The target was Regulator of sigma D from Alteromonadales.

Target sequence: MLSQLEQAQQKWGGSHSVIDAWLAERQELLVLYYKVAGCSPTRNGKALPEQVDIQSFCQILMDYLSAGHFEIYDNIVEACQEKGPESAKLAQSLYPRITDTTDTALDFNDKYAEVNQETQELADFDNDLSVLGETLELRFQLEDELIDNLYSNHTE

Starting binder: SEREKLLRQIEKFSKYFIKTLDKLFKKYIEVKKNGEGNSKIAKKIKKLIEYYSKRFGNLLEKYEKEL

Folding the sequences together gives this model.
């Protein structure tokens, strides 16, 4: 997941200020993901995460999702339609696949955003976080394909 | 249905935006009571209110289109 972020920033960073801000939110999301997963250097991988860290992760998760849905995706899809029918067709096929990944993330937020860090409430946390991580990886790949469709020349 | 799924997603995002804006407005009022509304902190809170208000407006436009 960090490798995927580094590749996206290397490819697309600096091409558009709105996309730069969006990828910065993705970076914050990934940092907090690893912190709550126990891969952070500030936490032993055997301890459950702090309630404040779970809440911060859920907040940046919702910010990242909403940036896509309510600021980024429609503008990219519109721009792809102006490029031509091939770009429009690809964007229209990618958009619903991205939207399908949103349900898993919203369900995670419902379950964990206001959790009290009691052991029973966190029994499924590692498994749910792992499923969310896989979902986010697919989402980031689809988002990168959408960005690539907009800014790359495919006529070679 | 895909329409029902979209409306459920919009409802969940709406709850998030309303909760977030409520916290920011409460902080803004507190900052004005404790100091000048022209402070760097007050300007930052105002920018965050504008940020979430814009996204909430875009959400409401999508909701109207689905009705």
């Amino acid at each position: 997941m960090l490798s995927q972020l580094e590749q996206a920033q290397q490819k697309w960073g600096g091409s558009h200020s709105v996309i730069d801000a969006w990828l910065a939110e993705r970076q914050e999301l990934l940092v907090l993901y690893y912190k709550v997963a126990g891969c952070s250097p500030t936490r032993n991988g055997k301890a459950l995460p702090e309630q404040v860290d779970i809440q911060s992760f859920c907040q940046i998760l919702m910010d990242y999702l909403s940036a896509g849905h309510f600021e980024i995706y429609d503008n990219i899809v519109e721009a792809c339609q102006e490029k031509g029918p091939e770009s429009a067709k690809l964007a229209q096929s990618l958009y619903p696949r991205i939207t399908d990944t949103t349900d898993t993330a919203l369900d995670f937020n419902d379950k964990y955003a206001e959790v009290n860090q009691e052991t029973q409430e966190l029994a499924d946390f590692d498994n749910d976080l792992s499923v969310l991580g896989e979902t986010l990886e697919l989402r980031f790949q689809l988002e990168d394909e959408l960005i690539d469709n907009l800014y790359s020349n495919h006529t070679e | 249905s895909e329409r029902e799924k979209l409306l459920r997603q919009i409802e969940k995002f709406s709850k998030y935006f309303i909760k977030t804006l409520d916290k920011l407005f409460k902080k803004y009022i507190e900052v004005k009571k404790n100091g000048e509304g022209n402070s760097k902190i007050a300007k930052k809170i105002k920018k965050l209110i504008e940020y979430y208000s814009k996204r909430f407006g875009n959400l409401l436009e999508k909701y109207e289109k689905e009705l």

All structures and effects on binding described here were predicted by a model, not measured in a laboratory.

## Trial 1: p.Leu59Met and p.Lys62Phe

In the binder's second helix, Leu59 and Lys62 both rested against target Phe70, and Lys62 also formed a salt bridge with target Asp74 and a hydrogen bond with Tyr95. The double substitution was predicted to bind better and became the parent sequence, the basis for further substitutions. Met59 stayed on target Phe70, while Phe62 met both His69 and Phe70. Covering this aromatic patch may have been worth more than the lost polar contacts.

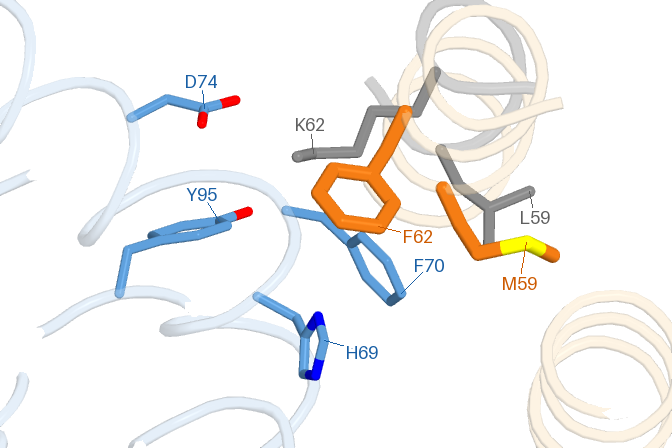
Substitutions p.Leu59Met and p.Lys62Phe near target His69, Phe70, Asp74 and Tyr95, with old side chains gray, new ones orange and target residues blue. Throughout, dashed lines are the polar contacts of just the one model drawn; some don't hold up in repeat predictions, and the text doesn't count them.

## Trial 2: p.Phe13Asn and p.Lys19Arg

In the first helix, binder Phe13 nestled among target Met62, Ser66, Phe70, Thr102 and Leu106, while binder Lys19 paired with target Glu114. Predicted binding was much weaker, and the binder could not be placed reliably. Putting a small amide in a largely nonpolar pocket was the likelier cause, though neither substitution was tested alone.

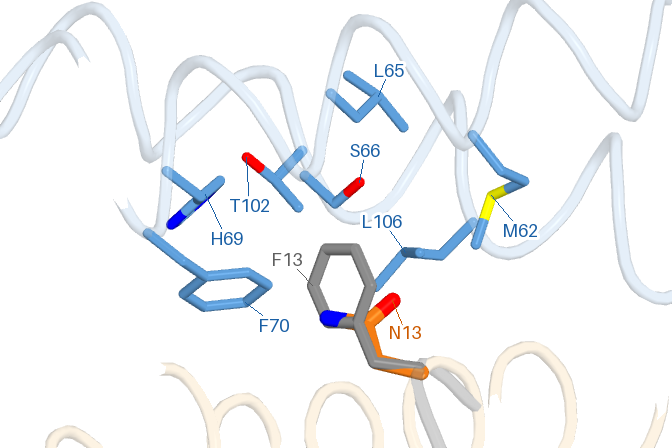
Substitution p.Phe13Asn, overlaid on the parent's pose, with target residues including Met62, Phe70 and Leu106.

## Trial 3: p.Lys15Glu and p.Tyr52Phe

Binder Lys15 made a salt bridge with target Asp110, and binder Tyr52 hydrogen-bonded to target Asp63. The variant underperformed badly in silico, with no dependable binding mode. Glutamate would bring negative charge toward Asp110, and phenylalanine lacks tyrosine's hydroxyl, so either could have been responsible.

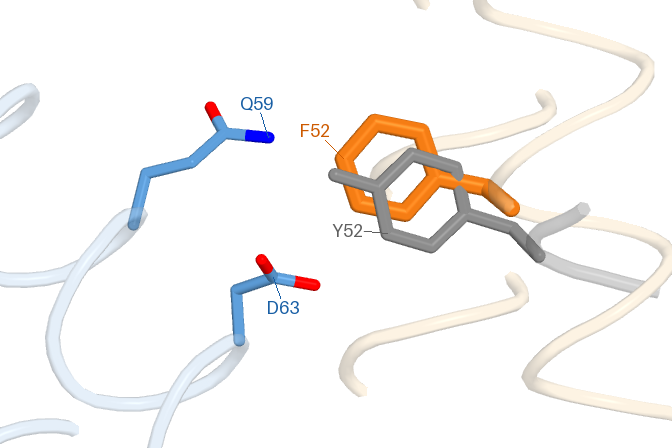
Substitution p.Tyr52Phe beside target Gln59 and Asp63.

## Trial 4: p.Lys15Ala and p.Lys47Ile

Binder Lys15, the partner of target Asp110, was replaced along with binder Lys47, which had no lasting target contact. Predicted binding was essentially unchanged, and the parent sequence stayed. Neither new residue engaged the target, suggesting that the Lys15 salt bridge was dispensable.

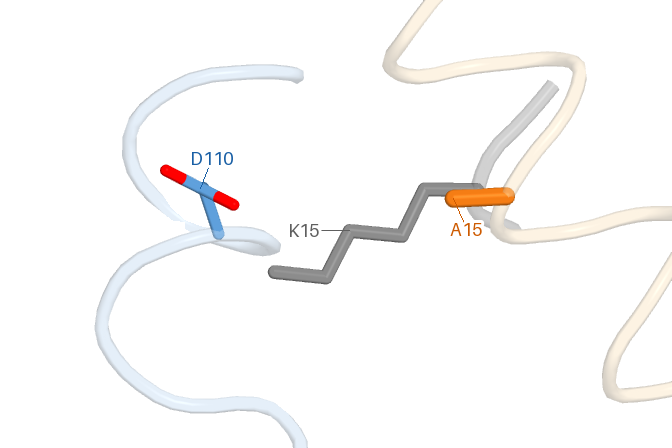
Substitution p.Lys15Ala near target Asp110.

## Trial 5: p.Gln9Asn and p.Phe13Tyr

Binder Gln9 hydrogen-bonded to target Asp103 and touched Leu106, which also lined the pocket around binder Phe13. These substitutions were expected to reduce affinity sharply, and no reliable complex emerged. The shorter amide may have fallen short of its partner, or the pocket may not have accommodated a hydroxyl.

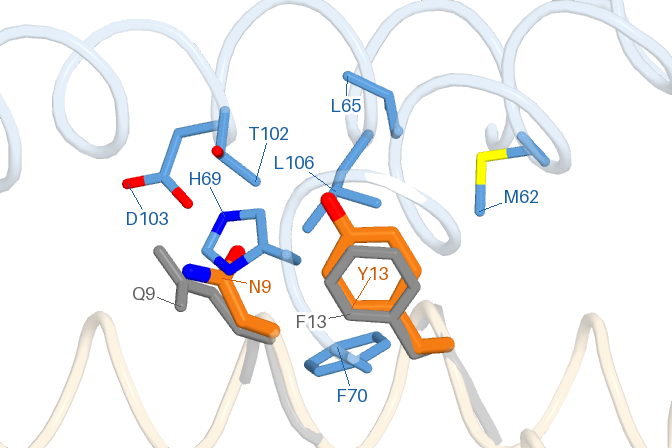
Substitutions p.Gln9Asn and p.Phe13Tyr, overlaid on the parent's pose, with target residues including Phe70, Asp103 and Leu106.

## Trial 6: p.Phe13His

Only binder Phe13 changed, in its pocket between target Met62, Phe70 and Leu106. The variant was predicted to bind far worse, and its position on the target became uncertain. Histidine is aromatic but smaller and more polar, so the pocket probably needed hydrophobic bulk as well as a ring.

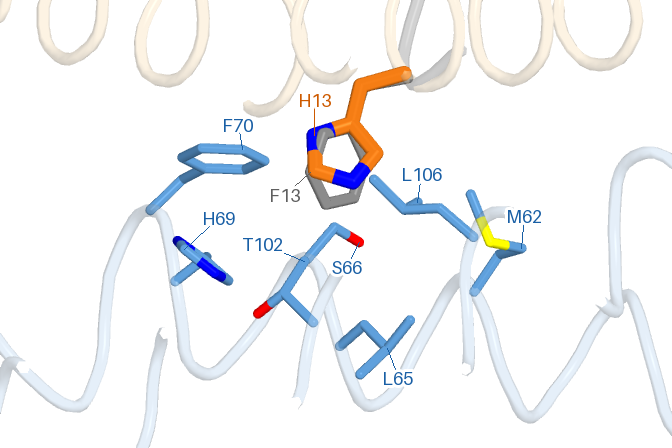
Substitution p.Phe13His, overlaid on the parent's pose, with target residues including Met62, His69, Phe70 and Leu106.

## Trial 7: p.Lys12Arg

Binder Lys12 lay against target Leu106 and paired with Asp107. Arginine was expected to enhance affinity and joined the parent sequence. It kept both contacts, added salt bridges to target Asp103 and Asp110, and hydrogen-bonded to the Leu106 backbone. Its broad guanidinium group probably served this row of aspartates better than lysine's single amine.

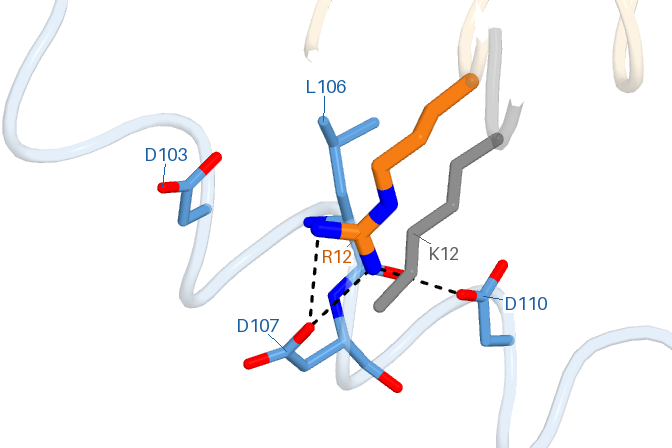
Substitution p.Lys12Arg facing target Asp103, Leu106, Asp107 and Asp110.

## Trial 8: p.Phe13Met and p.Lys23Arg

Binder Phe13 filled its pocket, and binder Lys23 formed a salt bridge with target Glu114. Replacing both made predicted binding far weaker. Met13 reached only target His69 and Phe70, and Arg23 merely grazed target Gln59. A flexible hydrophobic chain apparently could not fill the space as the ring had, although the lost salt bridge may also have mattered.

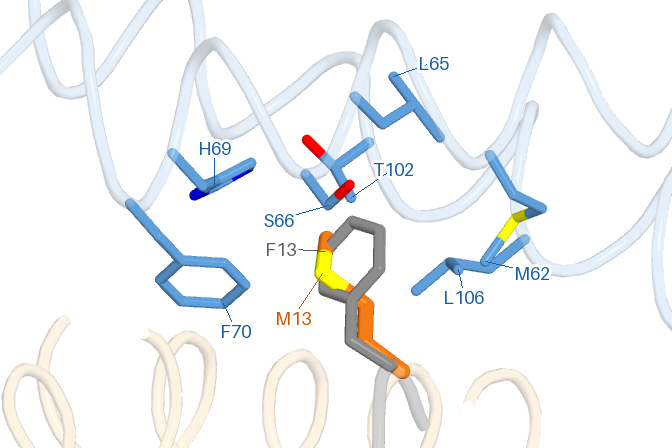
Substitution p.Phe13Met among target residues including Met62, His69, Phe70 and Leu106.

## Trial 9: p.Asn58Phe and p.Tyr63Phe

Binder Asn58 touched and hydrogen-bonded to target Glu71, whereas binder Tyr63 had no consistent target partner. This pair outperformed the parent sequence in silico and was carried forward. Phe58 lay against target Glu71, and Phe63 stayed off the interface. Farther away, binder Lys5 gained hydrogen bonds to target Thr99 and the Pro96 backbone. The binder may have settled more snugly, but the local contacts offered no clear explanation.

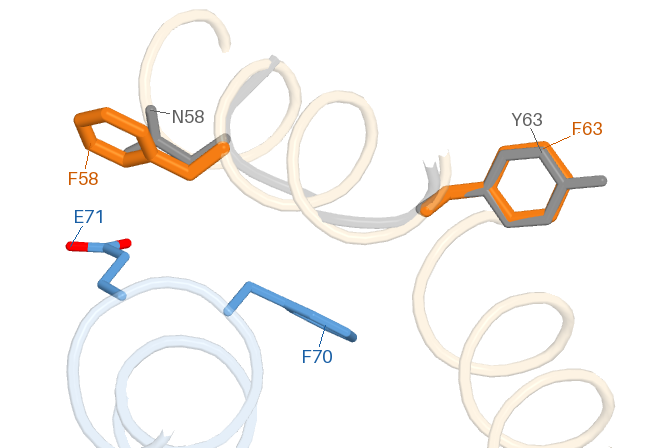
Substitutions p.Asn58Phe and p.Tyr63Phe with target Phe70 and Glu71.

## Trial 10: p.Lys5Arg and p.Ser39Gly

Binder Lys5 bonded to target Thr99 and the Pro96 backbone and paired with Asp100; binder Ser39 sat in a loop, clear of the target. The combination was expected to hurt considerably. Arg5 held on to Thr99 and Asp100 but lost the backbone bond, and glycine may have loosened the loop.

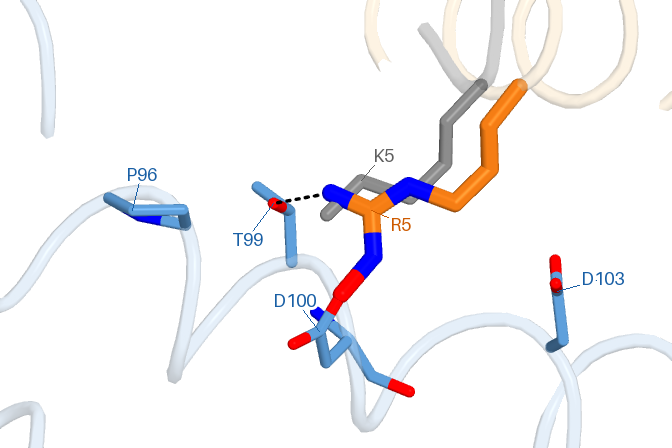
Substitution p.Lys5Arg near target Pro96, Thr99, Asp100 and Asp103.

## Trial 11: p.Lys5Arg

Binder Lys5, bridging target Pro96, Thr99 and Asp100, was now replaced on its own. Predicted binding was weaker. The Pro96 backbone bond again disappeared, as did binder Glu2's contacts with target Pro96 and Thr99, so arginine may have been too bulky here. The milder loss suggested that p.Ser39Gly had added to the damage in trial 10.

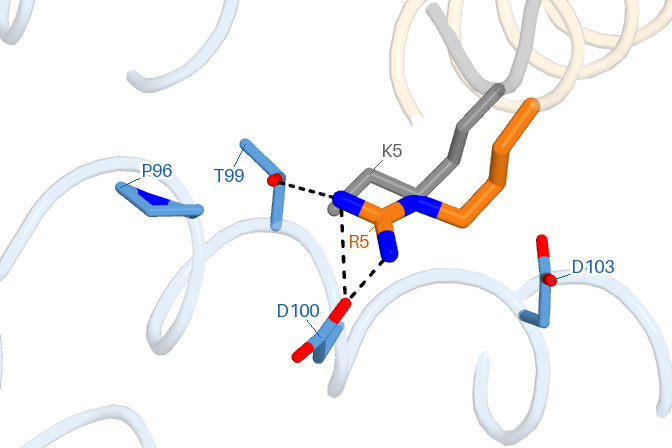
Substitution p.Lys5Arg with target Pro96, Thr99, Asp100 and Asp103.

## Trial 12: p.Glu2Pro and p.Phe58Ile

Binder Glu2 touched target Pro96 and hydrogen-bonded to Thr99, despite the like charge of nearby Asp100. Binder Phe58 leaned on target Glu71. The variant was predicted to bind worse. Ile58 contacted target Phe70 and Glu71, but Pro2 left the interface and binder Lys5 lost its hydrogen bonds to Pro96 and Thr99. That pointed tentatively to trouble at the start of the first helix.

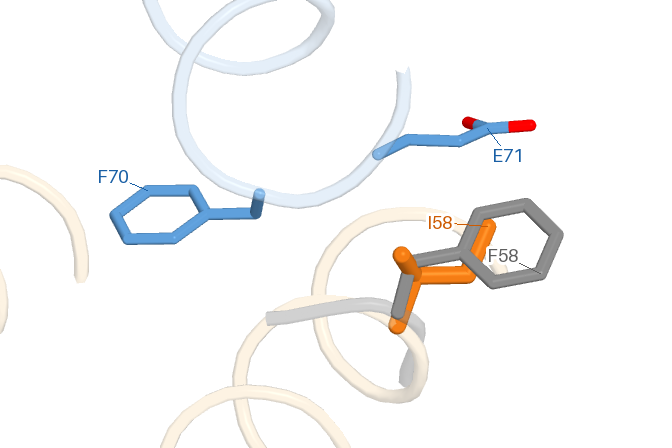
Substitution p.Phe58Ile beside target Phe70 and Glu71.

## Trial 13: p.Glu66Lys

Binder Glu66 sat close to another negative charge, target Asp74. Reversing its charge made no appreciable difference in silico and was not kept. Lys66 did form salt bridges with target Asp74 and Glu78, but such pairs may gain little where water competes for the charges.

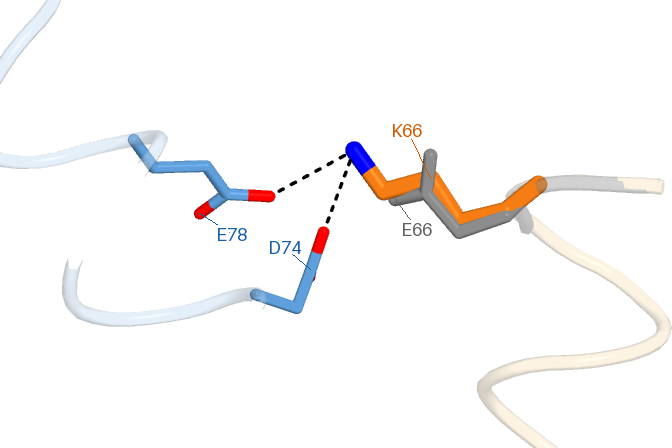
Substitution p.Glu66Lys near target Asp74 and Glu78.

## Trial 14: p.Arg8Tyr and p.Tyr52Val

Binder Arg8 had no stable target contact, while binder Tyr52 hydrogen-bonded to target Gln59 and Asp63. The substitutions were expected to reduce affinity greatly. Neither new residue engaged the target, although binder Tyr51 and Arg55 picked up Asp63. As in trial 3, losing the Tyr52 hydroxyl was a plausible but unproven cause.

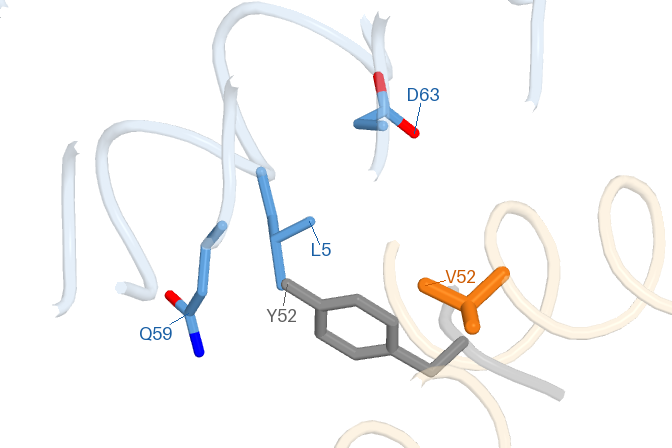
Substitution p.Tyr52Val with target Leu5, Gln59 and Asp63.

## Trial 15: p.Leu6Val and p.Gln9Met

Binder Leu6 rested on target Thr99. Binder Gln9 hydrogen-bonded to that residue's backbone and to target Asp103, and touched Thr102 and Leu106. This variant underperformed in silico. Val6 no longer reached the target, and Met9 lay against target His69, Phe70 and Thr102. That packing seemingly could not make up for the missing hydrogen bonds and leucine contact.

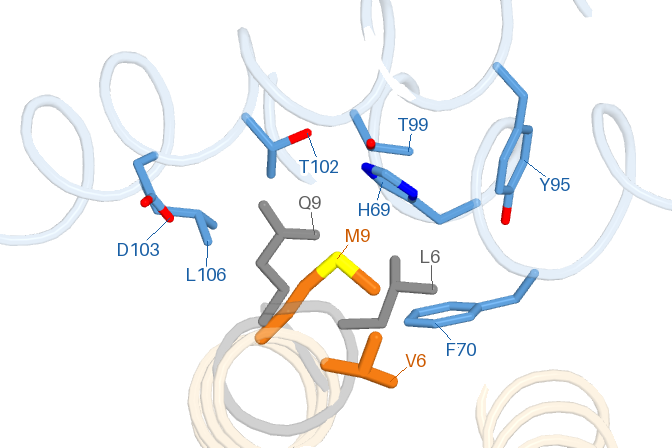
Substitutions p.Leu6Val and p.Gln9Met with target residues including His69, Phe70, Thr99, Thr102 and Asp103.

## Trial 16: p.Tyr16Asn

Binder Tyr16 lay on target Met62 and hydrogen-bonded to Gln59 and Asp63. With asparagine, the design was predicted to bind much worse. Asn16 kept only the Met62 contact, and binder Lys19 lost its salt bridge to target Glu114. Tyrosine's long ring was probably needed to carry a polar group to those hydrogen-bonding partners.

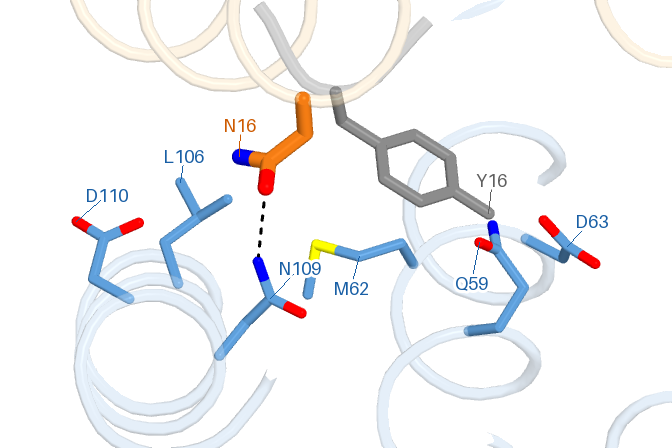
Substitution p.Tyr16Asn with target residues including Gln59, Met62 and Asp63.

## Trial 17: p.Gln9His and p.Phe13Tyr

Binder Gln9 linked target Thr99 and Asp103, next to the pocket holding binder Phe13. Predicted binding was far weaker after both were replaced, with no trustworthy placement. Tyr13 was shared with trial 5, which made its hydroxyl a suspect, but both variants also lacked Gln9.

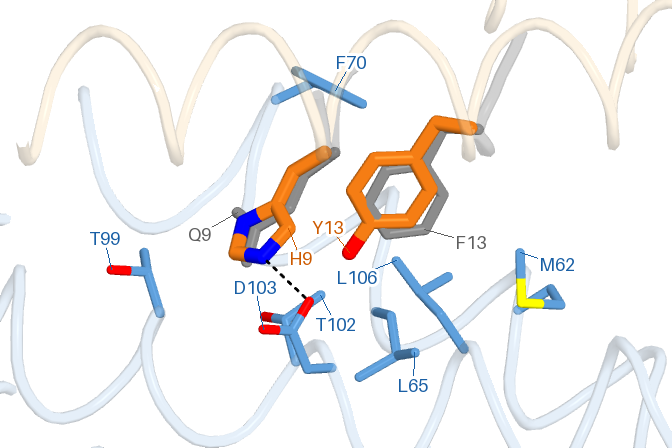
Substitutions p.Gln9His and p.Phe13Tyr with target residues including Met62, Phe70, Thr99 and Asp103.

## Trial 18: p.Glu2Asp and p.Phe62Tyr

Binder Glu2 contacted target Pro96 and Thr99, and binder Phe62 lay across target Phe70 and Asp74. Together, the substitutions were expected to hurt. Tyr62 kept that packing and added a hydrogen bond to target Tyr95, but Asp2 lost touch with the target and binder Lys5 let go of Pro96 and Thr99. The resemblance to trial 12 suggested that glutamate's reach helped hold this end in place.

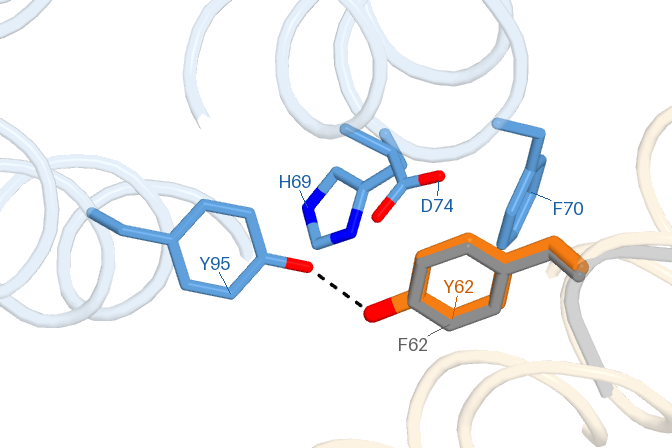
Substitution p.Phe62Tyr near target His69, Phe70, Asp74 and Tyr95.

## What the predictions favored

The best design came from trial 9 and carried p.Lys12Arg, p.Asn58Phe, p.Leu59Met, p.Lys62Phe and p.Tyr63Phe. It was predicted to bind far better than the starting binder.

Final binder: SEREKLLRQIERFSKYFIKTLDKLFKKYIEVKKNGEGNSKIAKKIKKLIEYYSKRFGFMLEFFEKEL

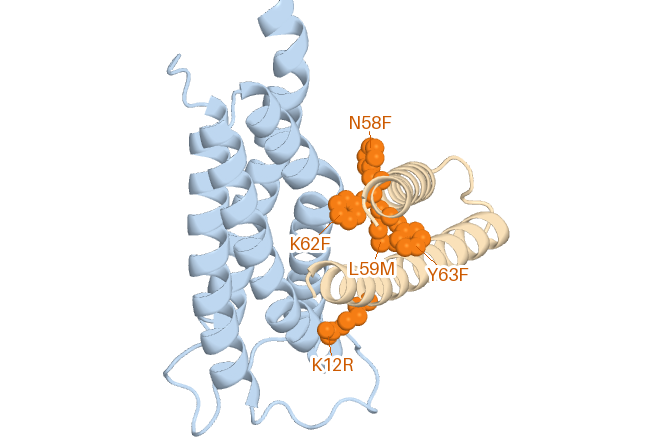
The final complex, with the target pale blue, the binder pale orange and side chains that differ from the start as orange spheres.

On the binder's first helix, the predictions favored Phe13 in the pocket lined by target Met62, Phe70 and Leu106, Tyr16 reaching target Gln59 and Asp63, and Arg12 facing target Asp103, Asp107 and Asp110. Near target Pro96 and Thr99, they preferred lysine to arginine at binder position 5.

Evidence from paired substitutions was less certain. It favored keeping binder Glu2, Leu6, Gln9 and the hydrogen-bonding Tyr52, and placing large nonpolar side chains at binder positions 58, 59 and 62, over target Phe70 and Glu71.

The predictions argued against polar or flexible replacements for binder Phe13, shortening the binder's hydrogen-bonding side chains and, probably, glycine at loop position 39. Salt bridges from binder positions 15 and 66 appeared to matter little.